Designing a minibinder against ribosome-binding factor A

A methionine on a short helix of bacterial ribosome-binding factor A offers a binder a flexible, oily side chain to grip. The site around it spans helices, strands and loops, mixing hydrophobic surface with charges of both signs.

The target sequence: MKPNRRIAQVNELLREEIGKILISETSDPVLMAMTVTEVRTSPDLSSAKVFIMCRQIGESEEIGTVENMDYAAEIVQKKIGSRIRLKKTPHLHFVVDQAEEQASRIEDLLNQVKDDLQDNERDSEC

The starting binder, a helical design of 82 residues: HLSDEELLRRLRREMRDYGPELMKALSDYEEFLRSGSRDSAARRRLKAKILLIAEKVYFVEARYDPEYAQEVLDAAIELYNN

Folding the sequences together gives this model.
């Protein structure tokens, strides 16, 4: 695959601006649980996958559902267009980032607290 | 060995660029401390929220200002472990 400097710049711009939007939305417990890690924009700039780490805090319901991803994508889509004046604002698709290679020290700390506070959800894959 | 109050002051100074929602998370923990509450689940939840926000800041800032991003994250980790 040939590297495209324009696509890489768009990916980075979207990651930064979506990250800032999610920080501003911490009063919403669904969005508070979401941290953007990577954005992959299609070559024609029509769509972008937004990879989201979900970090559940406390007794909240499972965050990484399709419904919550669609909800977050709709909110961010409405806010991102006015913040970034691209000729082609990509359609955003939020997906859960379950990549184990992106584990961080903080992920371990937060998961341990959740387990200590709440022995919930026997089946949670997250 | 910084106290929770000292760490909160540092975080408030360093994270002020991220708006009032972030400042509210810091203020909620300050209010918890002032209340004298011994509700350990609430304490852990409030600290976890601050830590999660610091991680979000880290993912935004680390490519532009890695020392700042690391300072914010380290302070939040230290607060969490207190």

That methionine, Met32, meets the binder's third helix, which supplies most of the starting interface. Every structure and binding change described here comes from computer prediction, with nothing measured at the bench. Each candidate makes substitutions in the best binder so far, the baseline, and they carry forward only if the modelled interface improves.

What happens with isoleucine 53 to leucine and valine 60 to alanine? Predicted affinity is far lower. Ile53 rests on target Thr26 and Val60 on target Gly19 and Lys20, whereas the candidate has no reliable placement. Alanine may be too small to cover the surface a glycine leaves open, though either substitution could be responsible.

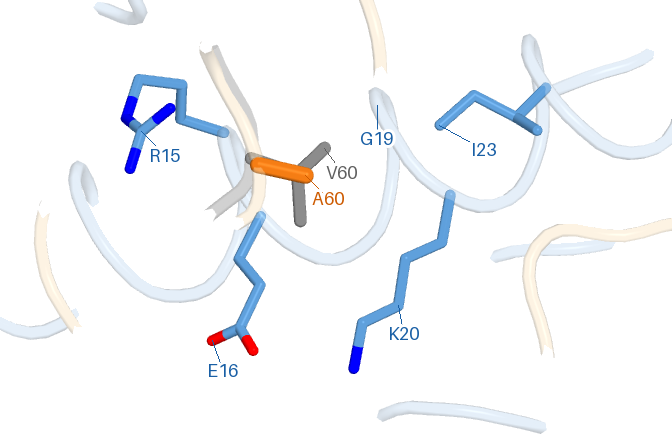
Valine 60 to alanine is overlaid on the baseline pose, old side chain gray and new orange, with target residues including Gly19 and Lys20 in blue. Each close-up shows one of several predicted models, with close polar atoms joined by dashes; the discussion ignores those that don't recur across predictions.

How about glutamate 21 to glutamine and alanine 25 to histidine? The modelled interface improves, making this the baseline. On the second helix, Gln21 keeps the contact with target Ser24. Where alanine had no steady partner, His25 hydrogen-bonds to target Thr26 and touches Met32, a plausible source of the gain, though neither substitution is tested alone.

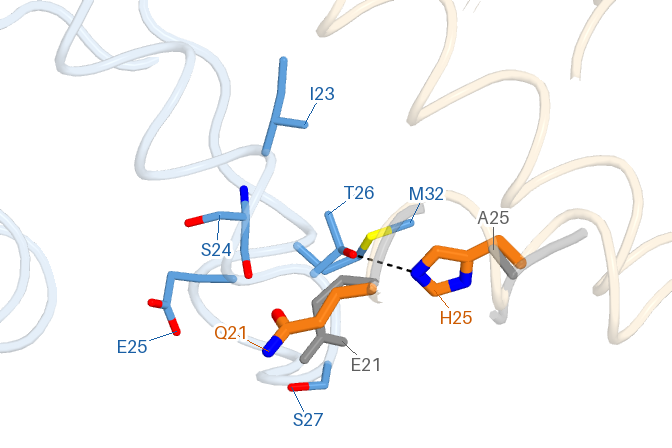
Glutamate 21 to glutamine and alanine 25 to histidine appear with target Ser24, Thr26 and Met32.

What comes of leucine 52 to phenylalanine and isoleucine 53 to leucine? The modelled interface deteriorates sharply. Both original residues touch target Met32, and Leu52 also meets target Arg55 and Ile57. No convincing complex forms afterward, suggesting that shape matters here even among hydrophobic side chains.

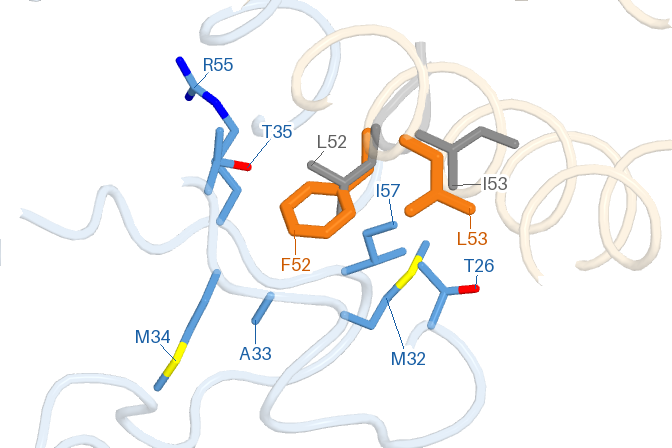
Leucine 52 to phenylalanine and isoleucine 53 to leucine are overlaid near target Met32, Arg55 and Ile57.

And lysine 49 to arginine with phenylalanine 59 to lysine? Predicted affinity is much lower, and the binder's position becomes uncertain. Lys49 lies against target Met32 and Ile57, while Phe59 covers the target's strand residues Thr35, Thr37 and Met53. A charge probably suits that uncharged patch less than phenylalanine does.

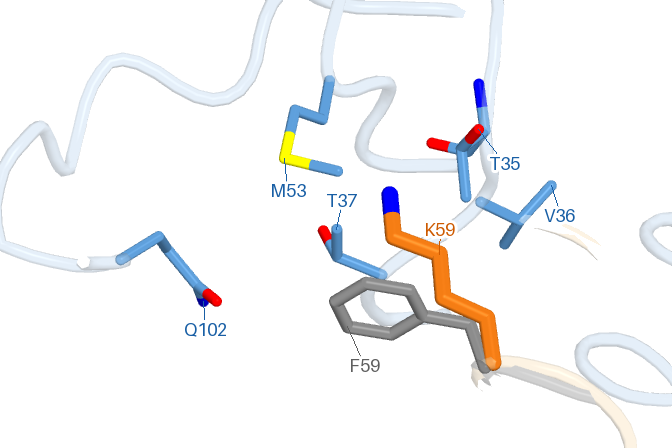
Phenylalanine 59 to lysine is superimposed beside target Thr35, Thr37 and Met53.

What do tyrosine 18 to leucine and tyrosine 64 to arginine do? Predicted affinity is lower. Arg64 turns a packing contact with target Glu16 into a salt bridge, but Leu18, on the first helix, only grazes the target Ile23 that tyrosine rested on. The lost packing may outweigh the new charge pair.

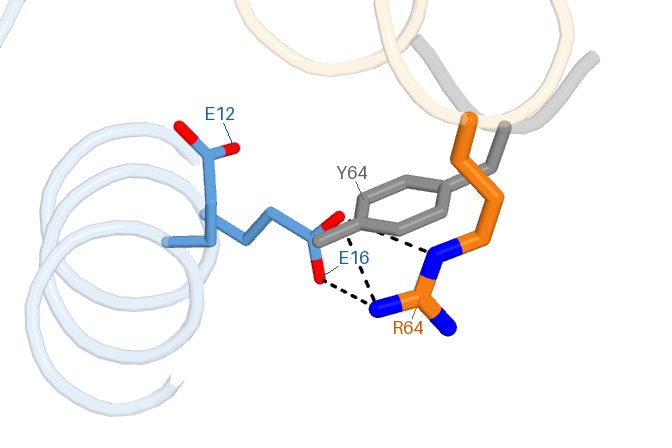
Tyrosine 64 to arginine appears with target Glu12 and Glu16.

How do histidine 25 to asparagine, leucine 52 to glutamate and valine 60 to tyrosine fare? The modelled interface deteriorates greatly, leaving no dependable arrangement. His25's bond to target Thr26 is put at risk, Glu52 brings charge to a hydrophobic contact with target Met32, and Tyr60 may crowd the target helix at Gly19.

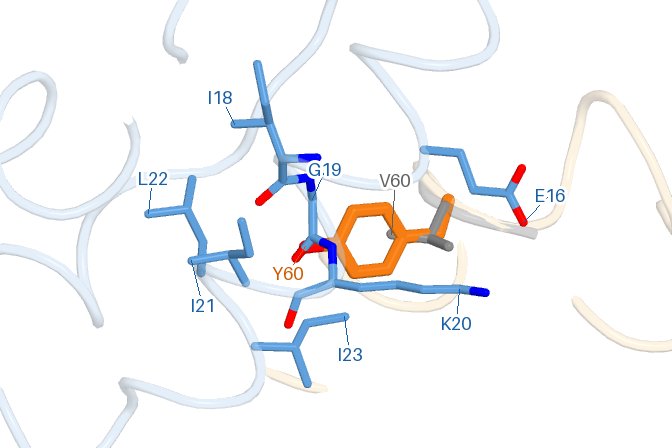
Valine 60 to tyrosine is overlaid near target Gly19, Lys20 and Ile23.

What about arginine 13 to glutamate, valine 60 to aspartate and tyrosine 64 to arginine? Predicted affinity is far lower, with no trustworthy placement. Arg13 has no steady target contact, and Tyr64 leans on target Glu16. Aspartate is a reasonable suspect, since burying a charge where valine covers target Gly19 should be costly.

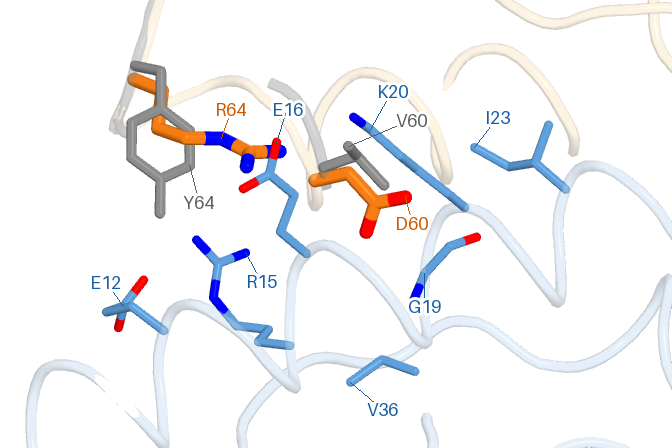
Valine 60 to aspartate and tyrosine 64 to arginine are superimposed near target Glu16, Gly19 and Lys20.

What follows from tyrosine 18 to aspartate, alanine 41 to leucine and arginine 45 to leucine? The modelled interface deteriorates markedly. At formerly marginal positions, Leu41 reaches target Leu117 and Leu45 reaches target Val113. However, Asp18 loses target Ile23 and the binder's Leu51 loses target Leu110, so the added packing apparently fails to compensate.

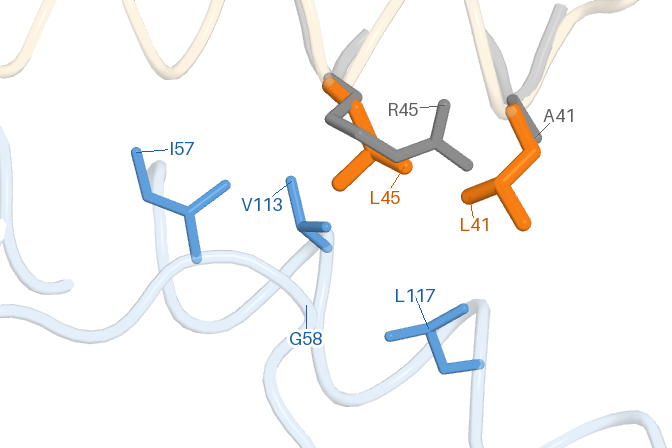
Arginine 45 to leucine and alanine 41 to leucine appear with target Val113 and Leu117.

And arginine 44 to methionine with glutamate 55 to histidine? Predicted affinity is much lower. The binder's Arg44 forms a salt bridge with target Asp116, as its Glu55 does with target Arg55. The candidate cannot be placed confidently, perhaps because it gives up both complementary charges.

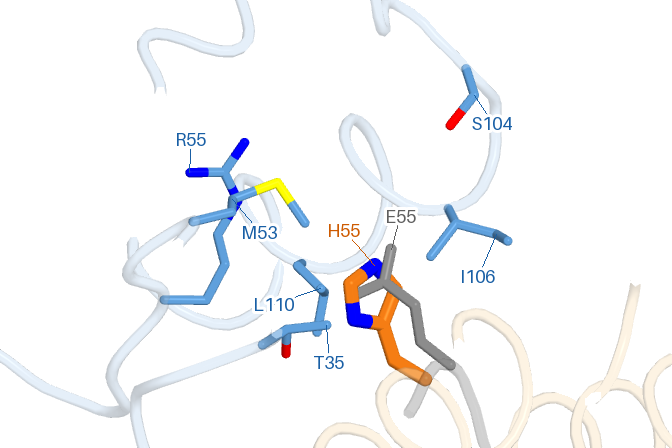
Glutamate 55 to histidine is shown with target Met53, Arg55 and Ile106.

Where do leucine 52 to tyrosine and phenylalanine 59 to leucine lead? The modelled interface deteriorates severely, and no clear binding position emerges. Tyrosine may be too bulky for Leu52's place between target Met32 and Ile57, while leucine would probably cover less of target Thr35, Thr37 and Met53 than Phe59 does.

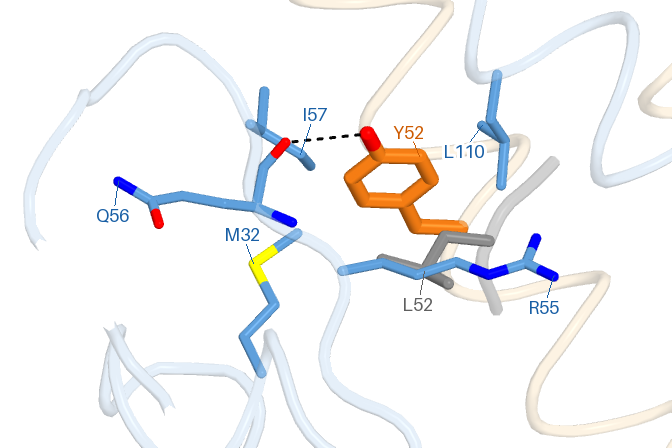
Leucine 52 to tyrosine appears with target Met32, Arg55 and Ile57.

How about alanine 62 to arginine and aspartate 74 to leucine? Predicted affinity is higher, and both enter the baseline. Arg62 just brushes target Thr37, where alanine had no steady contact, and Leu74 gives up a salt bridge to target Arg105. The binder shifts, bringing its Ile77 onto target Leu110, but the contacts do not readily explain the gain.

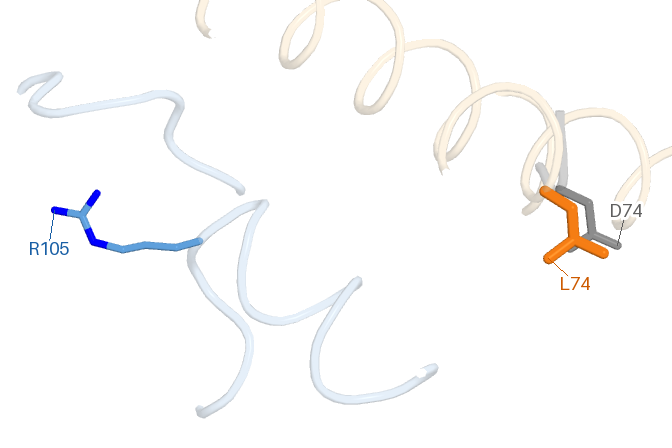
Aspartate 74 to leucine is shown with target Arg105.

What is the effect of arginine 45 to asparagine and alanine 48 to aspartate? Predicted affinity is lower. Asn45 settles against target Ile57, which arginine only skimmed, and Asp48 keeps alanine's contact with that residue. A charge beside isoleucine may be unfavorable, and the binder's Gln21 also loses hydrogen bonds to the target backbone at Thr26 and Ser27.

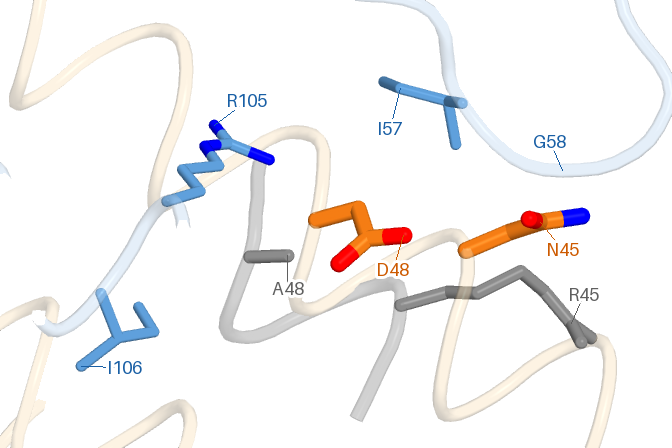
Alanine 48 to aspartate and arginine 45 to asparagine appear with target Ile57 and Gly58.

What if the substitutions are glutamate 55 to arginine and phenylalanine 59 to lysine? The modelled interface deteriorates drastically, with no credible complex. The first replaces target Arg55's salt-bridge partner with a like charge, and the second takes the ring off target Thr35, Thr37 and Met53. Either could account for the loss.

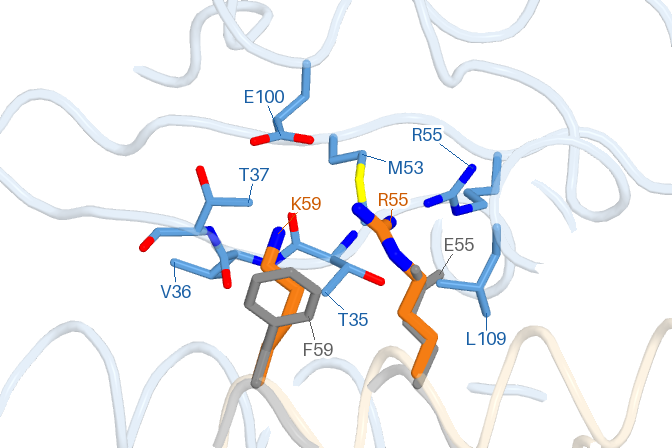
Glutamate 55 to arginine and phenylalanine 59 to lysine are overlaid near target Thr35, Met53 and Arg55.

How do leucine 51 to methionine, glutamate 55 to tryptophan and tyrosine 64 to asparagine turn out? Predicted affinity is far lower. Met51 trades target Ile106 for Val113, and Asn64 replaces packing on target Glu16 with hydrogen bonds to Glu12 and Glu16. Trp55 spreads onto target Thr35, Ile106 and Leu110 but forfeits the salt bridge to target Arg55, which may matter more than the extra coverage.

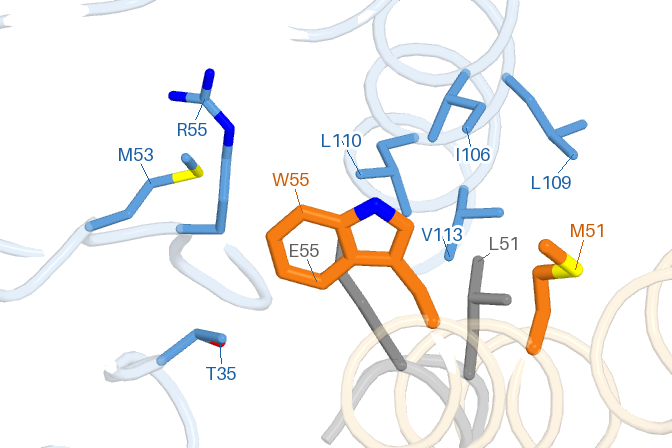
Glutamate 55 to tryptophan and leucine 51 to methionine are shown with target Arg55, Ile106, Leu109 and Val113.

And glutamine 21 back to glutamate, with histidine 25 to isoleucine? The modelled interface deteriorates greatly. Gln21 hydrogen-bonds to the target backbone at Ser24, Thr26 and Ser27; glutamate still bonds to the last two residues, but no longer to their backbone. Ile25 touches target Thr26 and Met32 without histidine's hydrogen bond. This loop seems to favor side chains that can donate hydrogen bonds.

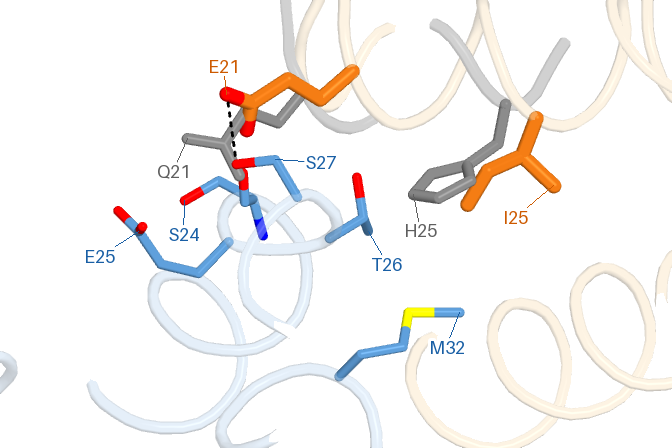
Glutamine 21 to glutamate and histidine 25 to isoleucine appear with target Ser24, Thr26, Ser27 and Met32.

What results from lysine 49 to threonine, phenylalanine 59 to tyrosine and valine 60 to alanine? Predicted affinity is much lower, and the binder finds no settled position. Shorter side chains probably weaken the packing of Lys49 on target Met32 and Ile57, and of Val60 on target Gly19, Lys20 and Ile23. Tyrosine's hydroxyl may also fit poorly against the target's strands.

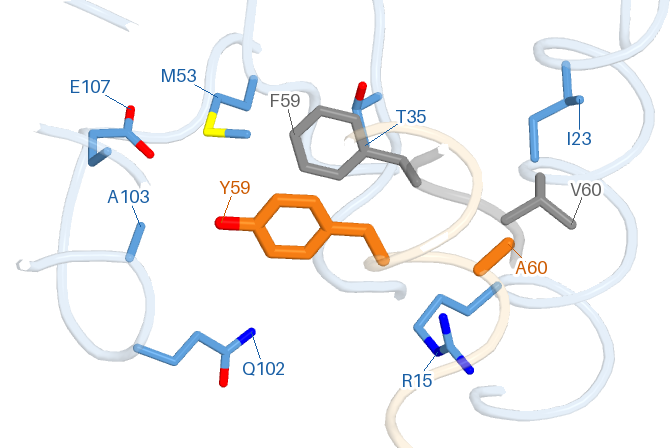
Phenylalanine 59 to tyrosine and valine 60 to alanine are shown with target Arg15, Ile23, Thr35 and Met53.

What about leucine 51 to tyrosine and lysine 56 to histidine? The modelled interface deteriorates sharply, leaving the arrangement in doubt. Lys56 hydrogen-bonds to the target backbone at Leu31, Met32 and Met34, a job for which histidine is probably too short. Tyrosine may also crowd the spot where Leu51 meets target Ile106 and Leu109.

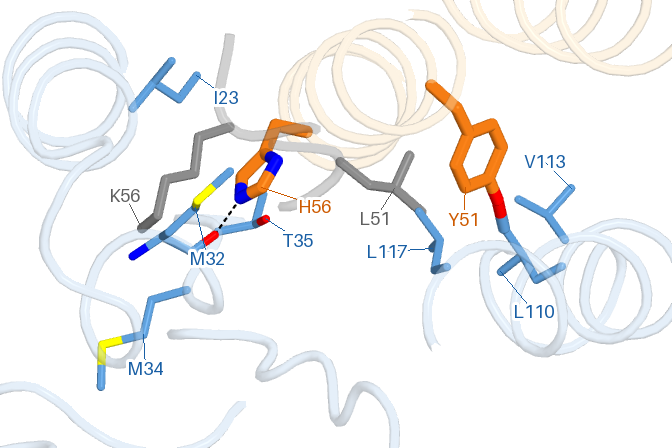
Lysine 56 to histidine and leucine 51 to tyrosine appear with target Met32, Met34, Leu110 and Val113.

What happens with leucine 22 to proline, tyrosine 64 to arginine and leucine 74 back to aspartate? Predicted affinity is higher, so all three join the baseline. Pro22 keeps leucine's contact with target Ile23 and adds Ser24. Arg64 swaps packing for a salt bridge to target Glu16, and Asp74 regains the bridge to target Arg105. The binder shifts, and its Arg44 pairs with target Asp116 again. Better charge matching may contribute, though Arg64 also appears in losing candidates and cannot be credited alone.

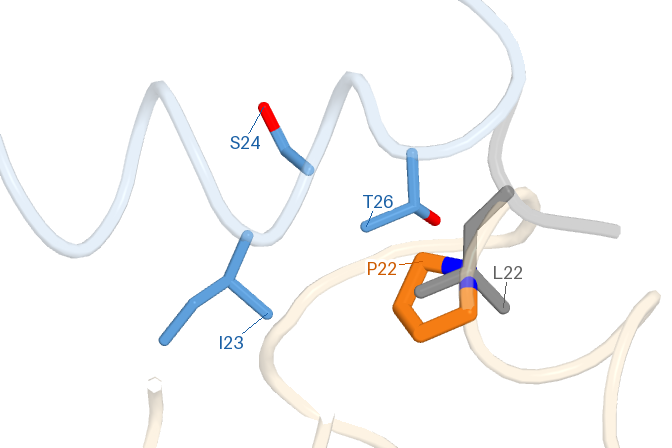
Leucine 22 to proline is shown with target Ile23, Ser24 and Thr26.

How do serine 40 to glutamine, isoleucine 53 to tyrosine and lysine 56 to serine fare? Predicted affinity is far lower, without a reliable complex. Ser40 has no steady partner, so the other two positions are likelier causes. Tyrosine may overfill Ile53's place against target Thr26 and Met32, and serine is unlikely to reach the target backbone that Lys56 holds.

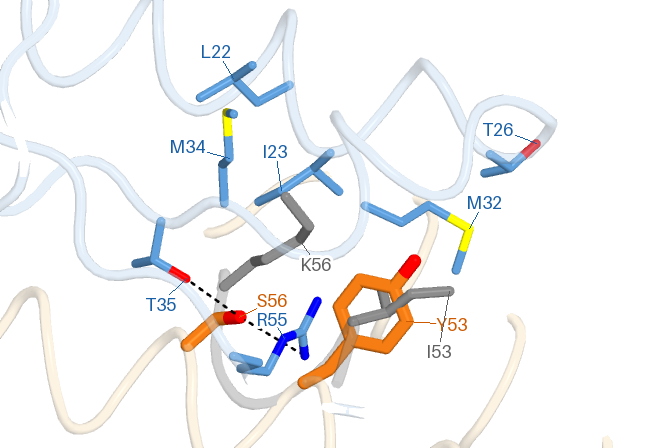
Lysine 56 to serine and isoleucine 53 to tyrosine are superimposed near target Thr26, Met32 and Met34.

The best design overall differs from the start by Gln21, Pro22, His25, Arg62 and Arg64. Its predicted affinity is far higher than the starting binder's, and its interface is modelled with confidence.

Its sequence: HLSDEELLRRLRREMRDYGPQPMKHLSDYEEFLRSGSRDSAARRRLKAKILLIAEKVYFVERRRDPEYAQEVLDAAIELYNN

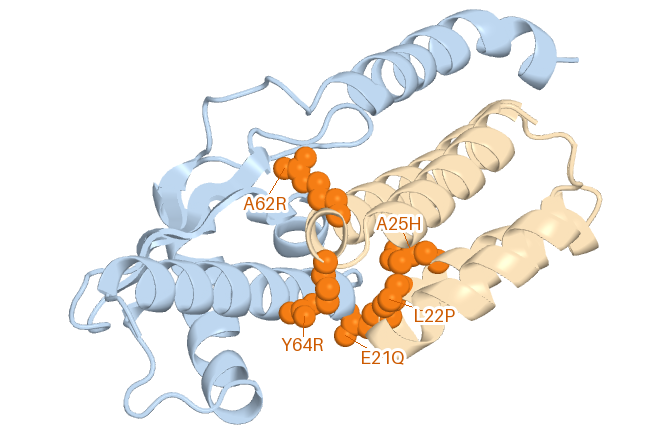
The final complex shows the target in pale blue and the binder in pale orange, with side chains that differ from the start as orange spheres.

What does this target want from a binder? Because substitutions come in groups, each position's role is an inference, but the predictions favor a closely fitted third helix. Leu52 and Ile53 put aliphatic side chains on target Met32, Phe59 lays a nonpolar ring across the strands, and compact Val60 covers target Gly19. Lys56 supplies a long hydrogen-bond donor for the target backbone, and Glu55 a negative charge for target Arg55.

Around that core, the predictions favor Tyr18 and Pro22 on target Ile23, and the donors Gln21 and His25 along the loop at target Thr26. Complementary charges complete the rim, with binder Arg44, Arg64 and Asp74 facing target Asp116, Glu16 and Arg105, respectively. They disfavor aromatic bulk at binder positions 51 to 53, resizing 59 or 60, new charges against hydrophobic surface, and trading well-placed hydrogen bonds or the Glu55 salt bridge for more hydrophobic side chains.